A binder for this site on a PAS domain-containing protein from Ferrovibrio has to cover exposed aromatic side chains and loops rich in glycine and proline, while accommodating the acidic residues around them. Every structure and every change in binding described here came from computation, not experiment.

Target sequence: MTRKTGTTGERAMLEGASGEGELLVEIEGPRHPGAVALYRLWQKLKPAGDGLPLRDDLGFERLTELGIVSNCFVIEPLDGGRDWRYRLLGTAITWLFGGDATNIPFSQHFMPEEAELCIRLSNRVAQSRKPVFLFGRFQPGDFSGTLETMSLPVLGRDGETVWLIGASFPVETKP

Starting helical minibinder, 69 residues: LREAVEELKERFRKDPSNLESFIKSYVRLYFRWRRLVYRNGETEETREIKELLDEMIEVLKEYRKKLNQ

Folding the sequences together gives this model.
């Protein structure tokens, strides 16, 4: 079943979640070759029904083999999803977040409104057990570029807690 | 900080293959500026950083003009 989201509320929320001047919208699937590669691996590993792959089966070695580990991130829920933190934040994408946010809770790293939106989006993915694919403008200050990002639900090491694995691919601005 | 930014601008102007590094430096400085404004408001430091950010944008605009010739 194709998942098209056209709800005005979701689009407005996603536009606000990225902060100042960012216009990320949900898309139906990955477009960037690295995002496609990660999504295909996730699909291959996903059990039937609403089962999820294990985070450890999408570990550092597998992501390195795909050539995308530097663009990947892994996030862990804290306090039942009241906060989240990065457990992996690829070196090619730390600049999108103003530095290396690894092991720092979202509430401490992001501005408060951004943290709330990021937490809400993360919980949506974890609770729905469905991927989110985002695409659009990345506009920090007066710079303007294009960003593709995605989050995929996975099971943490306890086999029960839902974590997220994803990747971000900044794209050069078009002429 | 100004000295570091001037070096980045010179390196990029001399060798545009440094575009990715230049953009990354801009965005990192932008987020630093934004956090300082949130924490401390407008200060001499935040105004100086904003000036540098504006200068970096002008360099990027110059580069974009060359690509569109």
């Amino acid at each position: 079943m194709t998942r098209k989201t056209g709800t005005t509320g979701e689009r407005a929320m996603l536009e606000g979640a990225s902060g100042e001047g960012e216009l990320l919208v949900e898309i139906e699937g990955p477009r960037h070759p690295g995002a496609v590669a990660l999504y295909r691996l996730w699909q291959k590993l996903k059990p039937a029904g609403d089962g999820l792959p294990l985070r450890d089966d999408l570990g550092f070695e597998r992501l390195t083999e795909l050539g995308i580990v530097s663009n990947c991130f892994v996030i862990e829920p804290l306090d039942g999803g009241r906060d989240w933190r990065y457990r992996l934040l690829g070196t090619a994408i730390t600049w999108l977040f103003g530095g290396d946010a690894t092991n720092i809770p979202f509430s401490q790293h992001f501005m408060p409104e951004e943290a709330e939106l990021c937490i809400r989006l993360s919980n949506r993915v974890a609770q729905s057990r469905k991927p989110v694919f985002l695409f659009g403008r990345f506009q920090p200050g007066d710079f303007s570029g294009t960003l593709e990002t995605m989050s995929l639900p996975v099971l943490g090491r306890d086999g029960e807690t839902v974590w997220l694995i994803g990747a971000s691919f900044p794209v050069e601005t078009k002429p | 900080l100004r000295e570091a930014v001037e070096e980045l601008k010179e390196r990029f102007r001399k060798d545009p293959s440094n575009l990715e590094s230049f953009i990354k430096s801009y965005v990192r400085l932008y987020f630093r500026w934004r956090r300082l404004v949130y924490r401390n408001g407008e200060t001499e430091e935040t105004r100086e950083i904003k000036e540098l950010l504006d200068e970096m944008i002008e360099v990027l605009k110059e580069y974009r003009k060359k690509l569109n010739q």

## Trial 1

E20→Q/R28→M/R64→F was predicted to improve binding. On binder helix 2, M28 kept arginine's contact with target W95 and added G98 and G99. On helix 3, F64 reached target K174 and P175, where arginine had no steady partner. Position 20 stayed unengaged. Extra nonpolar packing plausibly helped, and all three substitutions were carried forward.

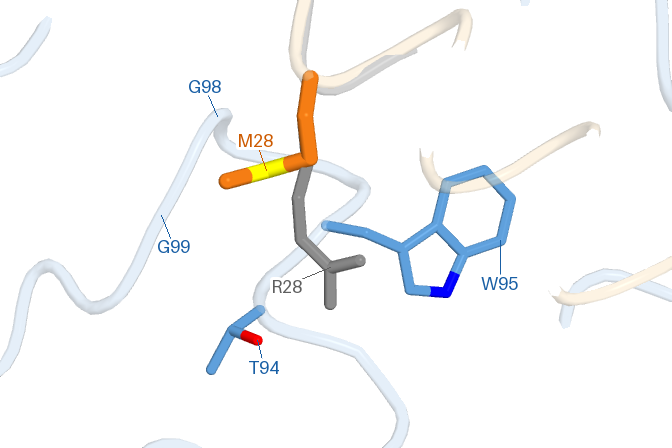
R28→M beside target W95, G98 and G99, with the old side chain gray, the new orange and the target blue. In every panel, a dashed line is a polar contact in that particular model; only those that persist from model to model count as bonds in the text.

## Trial 2

F31→Y/I57→A/V59→L scored below the best design so far. Y31 hydrogen-bonded to target E22 but gave up phenylalanine's contacts with F97 and G98. The smaller A57 lost target F143, and position 59 remained outside the interface. Lost packing may have outweighed the new polar contacts.

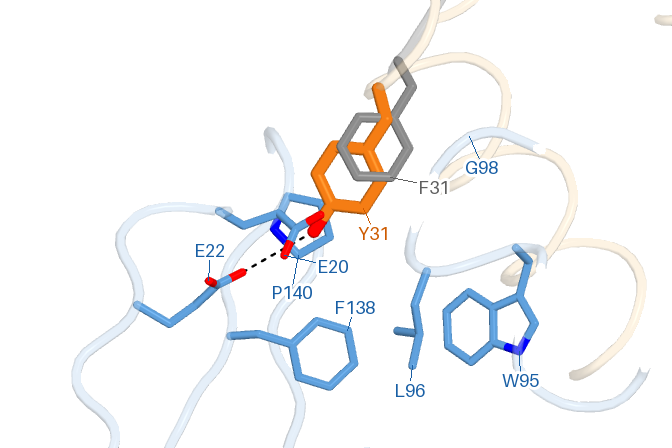
F31→Y near target E22, L96 and P140.

## Trial 3

K24→F/Y26→F/F31→R/R34→K was predicted to be severely damaging, and no reliable complex emerged. It removed the Y26 hydroxyl, the likely partner of target D142's backbone, and put a charge where F31 had met target L96 and F97. Either could have hurt.

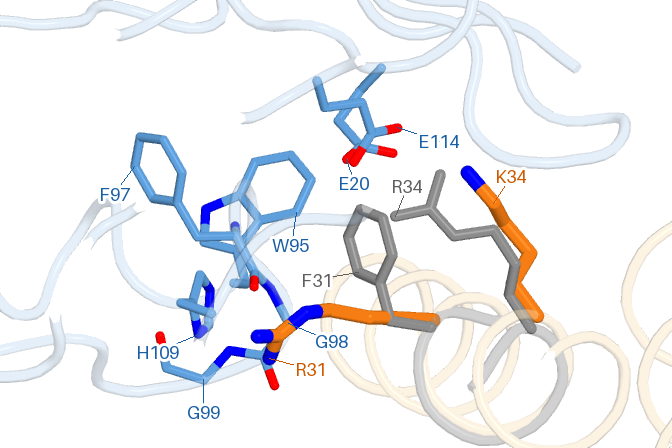
F31→R and R34→K overlaid on the earlier pose, near target E20, F97 and E114.

## Trial 4

Predicted affinity was far lower for I23→V/Y26→E/R34→F/F64→L, which could not be placed confidently. Phenylalanine could not reproduce R34's salt bridges to target E20 and E114, and E26 may have been repelled by target D142.

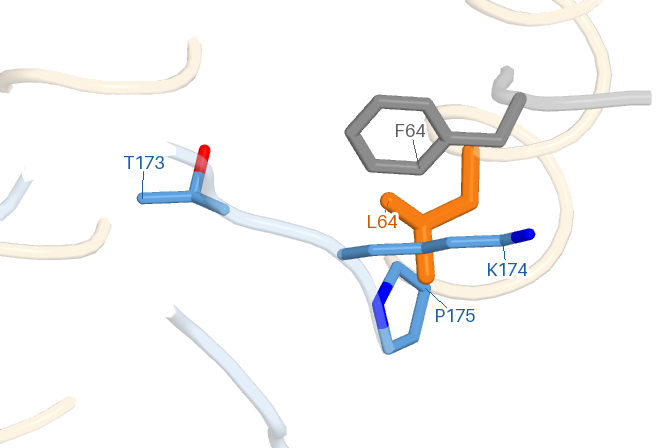
F64→L on the earlier pose, beside target K174 and P175.

## Trial 5

V27→S/R34→K/V59→E was predicted to bind much more weakly. V27 had nestled against target W95, F138 and P140; serine kept only W95, adding a hydrogen bond to its backbone. K34 retained the salt bridge to target E114 but not E20, and E59 had no steady partner. Making a hydrophobic contact polar was probably part of the cost.

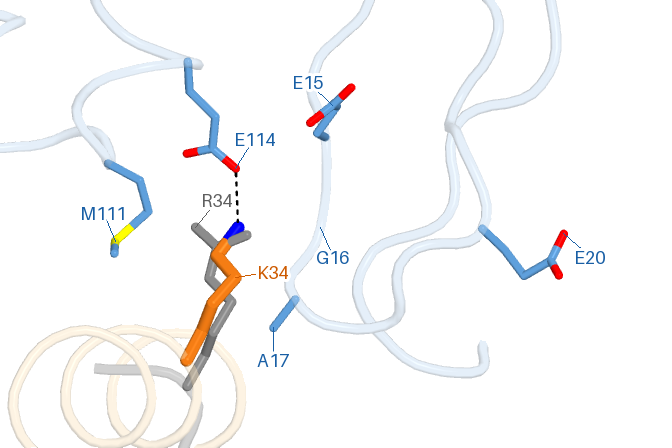
R34→K among target G16, A17, E20 and E114.

## Trial 6

Y30→I/R34→M/Y38→K was predicted to impair binding greatly, leaving no trustworthy pose. Besides R34's charge, it removed the rings of Y30, which had lain on target P140 and G141, and Y38, on target M111 and P112. Aromatic faces generally pack well against proline.

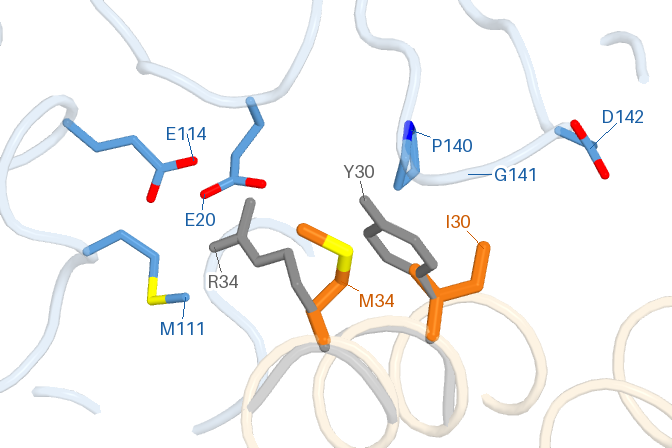
R34→M and Y30→I on the earlier pose, near target E20, E114 and P140.

## Trial 7

Y26→W/Y30→T/R34→S/F64→Y scored far below the best design so far. Its placement was uncertain, but threonine and serine were probably too short to replace Y30's cover of target P140 and R34's reach to the glutamates.

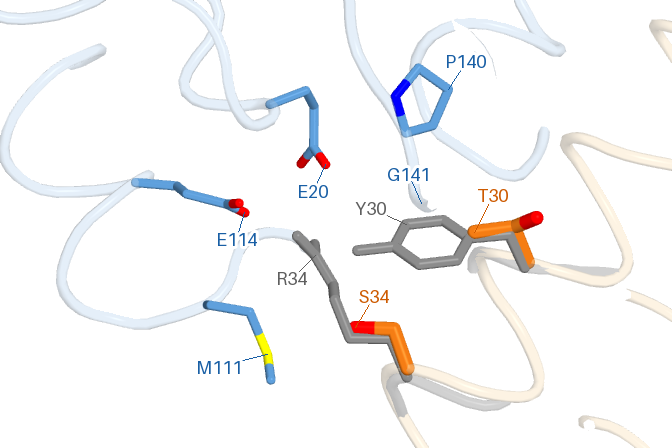
R34→S and Y30→T on the earlier pose, with target E20, E114 and P140.

## Trial 8

With Q20→A/R34→K/F64→R, predicted affinity was much lower, and no dependable pose was found. Q20 had made no steady contact, so suspicion fell on losing F64's ring beside target P175, and on lysine, which keeps arginine's charge but lacks its broad hydrogen-bonding group.

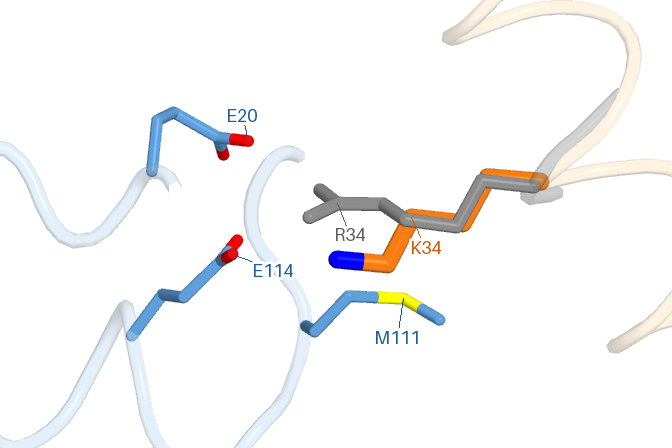
R34→K on the earlier pose, near target E20, M111 and E114.

## Trial 9

R34→H/Y38→Q/F64→Q was predicted to be very damaging. Glutamines replaced the rings that had met target P112 and P175, while the shorter, mostly neutral histidine replaced a salt-bridging arginine. With no reliable structure, the cause remained open.

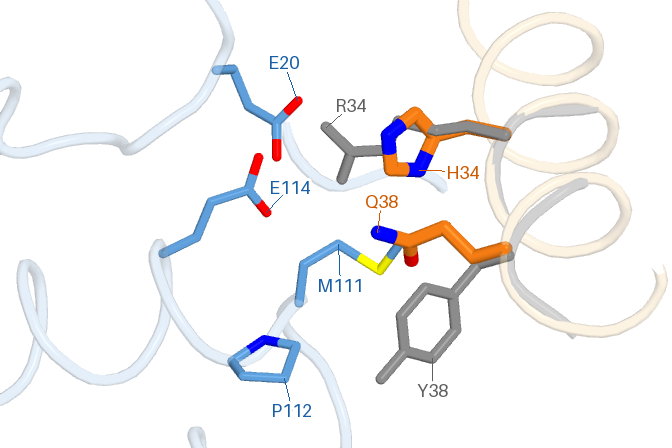
R34→H and Y38→Q on the earlier pose, beside target M111, P112 and E114.

## Trial 10

M28→K/F31→R/I57→K was predicted to bind far more weakly and gave no convincing pose. The old side chains had covered target W95, L96, F97 and F143, so their charged replacements would probably have had to shed water against nonpolar surface.

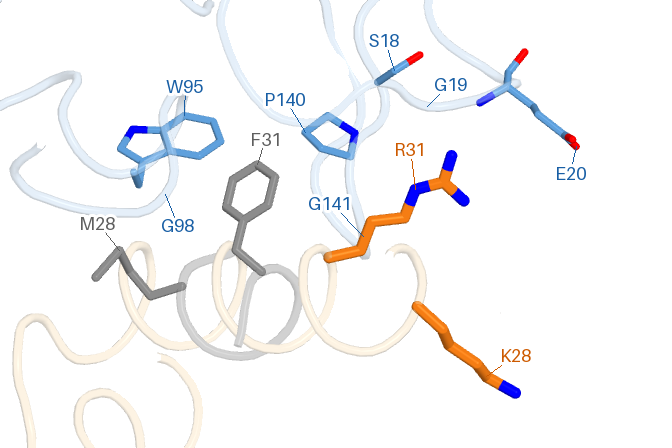
F31→R and M28→K with target E20, W95, G98 and P140.

## Trial 11

K24→F/I57→K/F64→R was predicted to impair binding sharply, and the binder shifted position. Residue 24 left target W95 for A92, L147, F169 and P170. K57 merely grazed target G141 instead of covering D142 and F143, which R64 now met. The new hydrophobic contacts apparently did not compensate for the original arrangement.

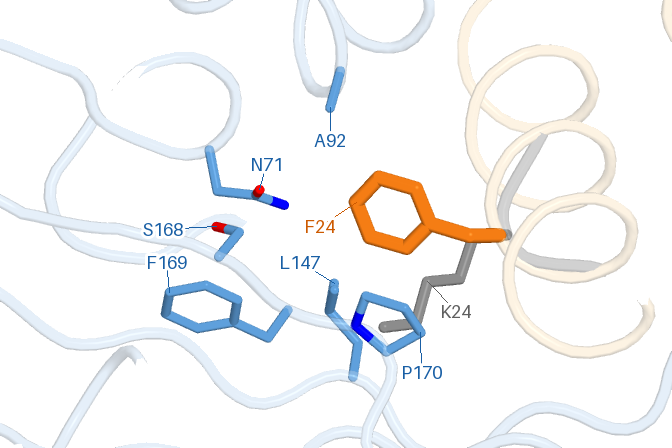
K24→F near target A92, L147 and F169, with the old binder overlaid on the new pose.

## Trial 12

R34→M/D54→K/K61→R scored far below the best design so far, without a credible pose. Replacing D54 should have relieved repulsion from target D142, but any benefit may have been swamped by losing R34's charge or disturbing K61's contact with target P175.

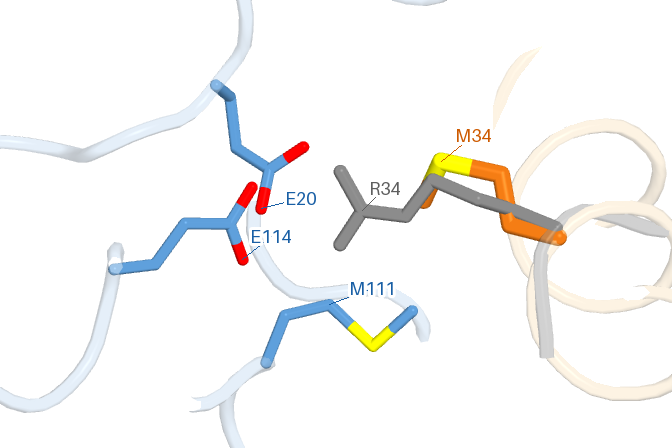
R34→M on the earlier pose, beside target E20, M111 and E114.

## Trial 13

F22→Y/K24→Q/F31→Y/K65→R was predicted to be advantageous. Q24 rested on target W95 as lysine had, and Y31 kept target F97 and G98 but lost L96. Positions 22 and 65 had no steady partners before or after. These contacts did not explain the gain. All four substitutions were kept.

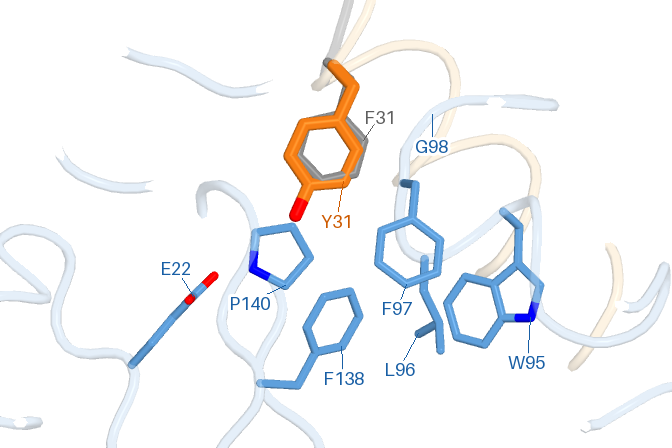
F31→Y beside target L96, F97 and G98.

## Trial 14

Predicted affinity was higher with K9→I/L29→Y/I57→A, which became the best design so far. Positions 9 and 29 stayed off the interface, and A57 only brushed target D142 and F143, which isoleucine had covered. Elsewhere, binder Q20 gained a hydrogen bond to target T173's backbone and binder R32 reached target G98. Y26 lost its bond to target D142, and Y31 left target F97 and G98. The binder may have settled differently, though no single substitution could be credited.

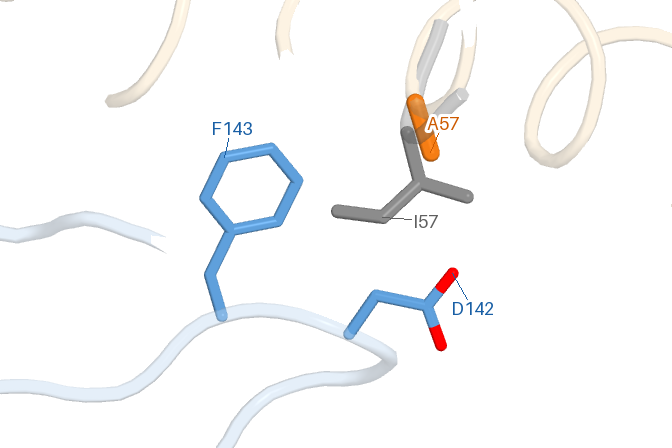
I57→A beside target D142 and F143.

## Trial 15

Q24→K/M28→K/Y29→L/A57→I was predicted to bind much more weakly. K24 and K28 both still met target W95, but K28 lacked methionine's contact with G99. I57 regained its packing on target D142 and F143, while binder Q20 and I23 lost target T173. Three substitutions restored earlier residues, making the charge at 28 a reasonable but unproven suspect.

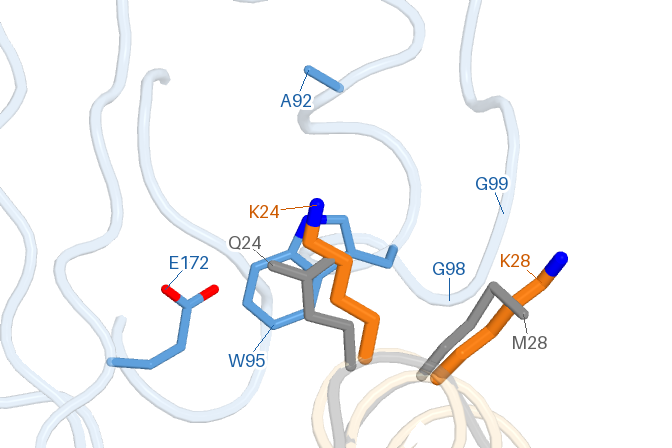
M28→K and Q24→K around target W95, G98 and G99.

## Trial 16

Q20→R/Y31→W/R35→Y was predicted to be strongly damaging. R20 lost glutamine's contacts with target E172 and T173. W31 stayed on target P140 and hydrogen-bonded to L96's backbone, while Y35 exchanged arginine's bond to target F97's backbone for packing on H109 and F110. The lost hydrogen bonds may have been worth more than the added bulk.

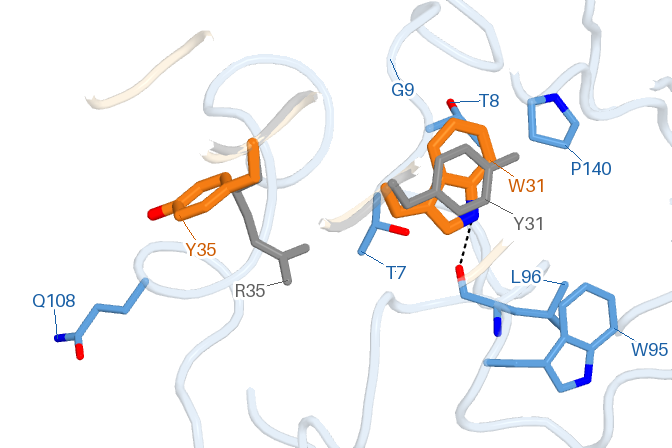
Y31→W and R35→Y near target L96, Q108 and P140.

## Trial 17

I23→Y/R32→E/R34→M scored far below the best design so far. Y23 added target W95 to its F143 and T173 contacts, but binder Q20 lost target E172 and T173, perhaps through crowding. E32 kept little of arginine's contact with target G98. M34 lay against target E20, which R34 by then only grazed, so broken salt bridges were an unlikely cause. Reduced positive charge near an acidic surface may have mattered.

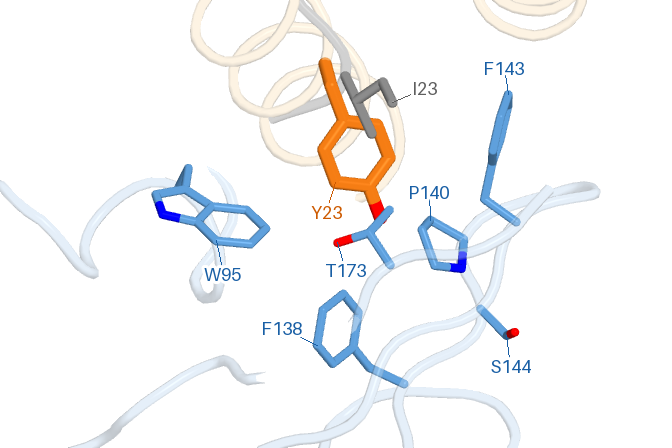
I23→Y among target W95, F143 and T173.

## What the predictions favored

The best design overall came from trial 14, combined the substitutions of trials 1, 13 and 14, and was predicted to bind far more tightly than the start.

Final sequence: LREAVEELIERFRKDPSNLQSYIQSYVMYYYRWRRLVYRNGETEETREIKELLDEMAEVLKEYFRKLNQ

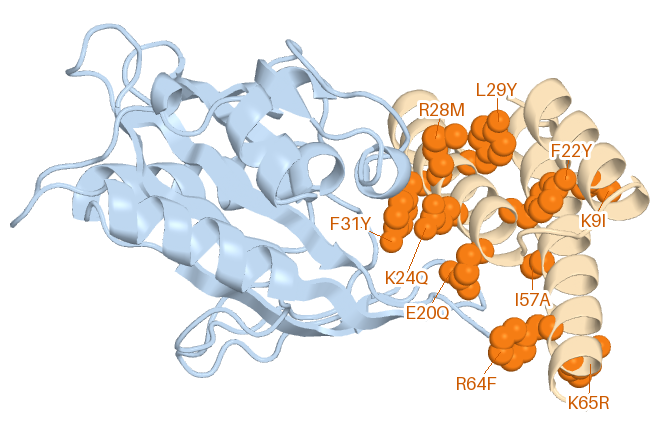
The final complex, with the target pale blue, the binder pale orange and side chains that differ from the start as orange spheres.

The predictions favored a nonpolar face on binder helix 2: I23 and Y26 against target F143, V27 and M28 against target W95, and aromatic rings at 30, 31 and 38 over target P140, L96 and P112. Around it, binder Q20, R35 and R39 hydrogen-bonded to the target backbone. Helix 3 supplied F64 against target P175 and K61 in a salt bridge with target D142.

Substitutions always came in groups, so individual preferences remained inferences; F31→Y and I57→A each appeared in both a gain and a loss. Every variant lacking R34 fared much worse, which argued for keeping it despite its marginal final contacts. The predictions also favored avoiding charge at binder positions 28, 31, 57 and 64, a small polar residue at 27, and removal of the rings facing the target's prolines.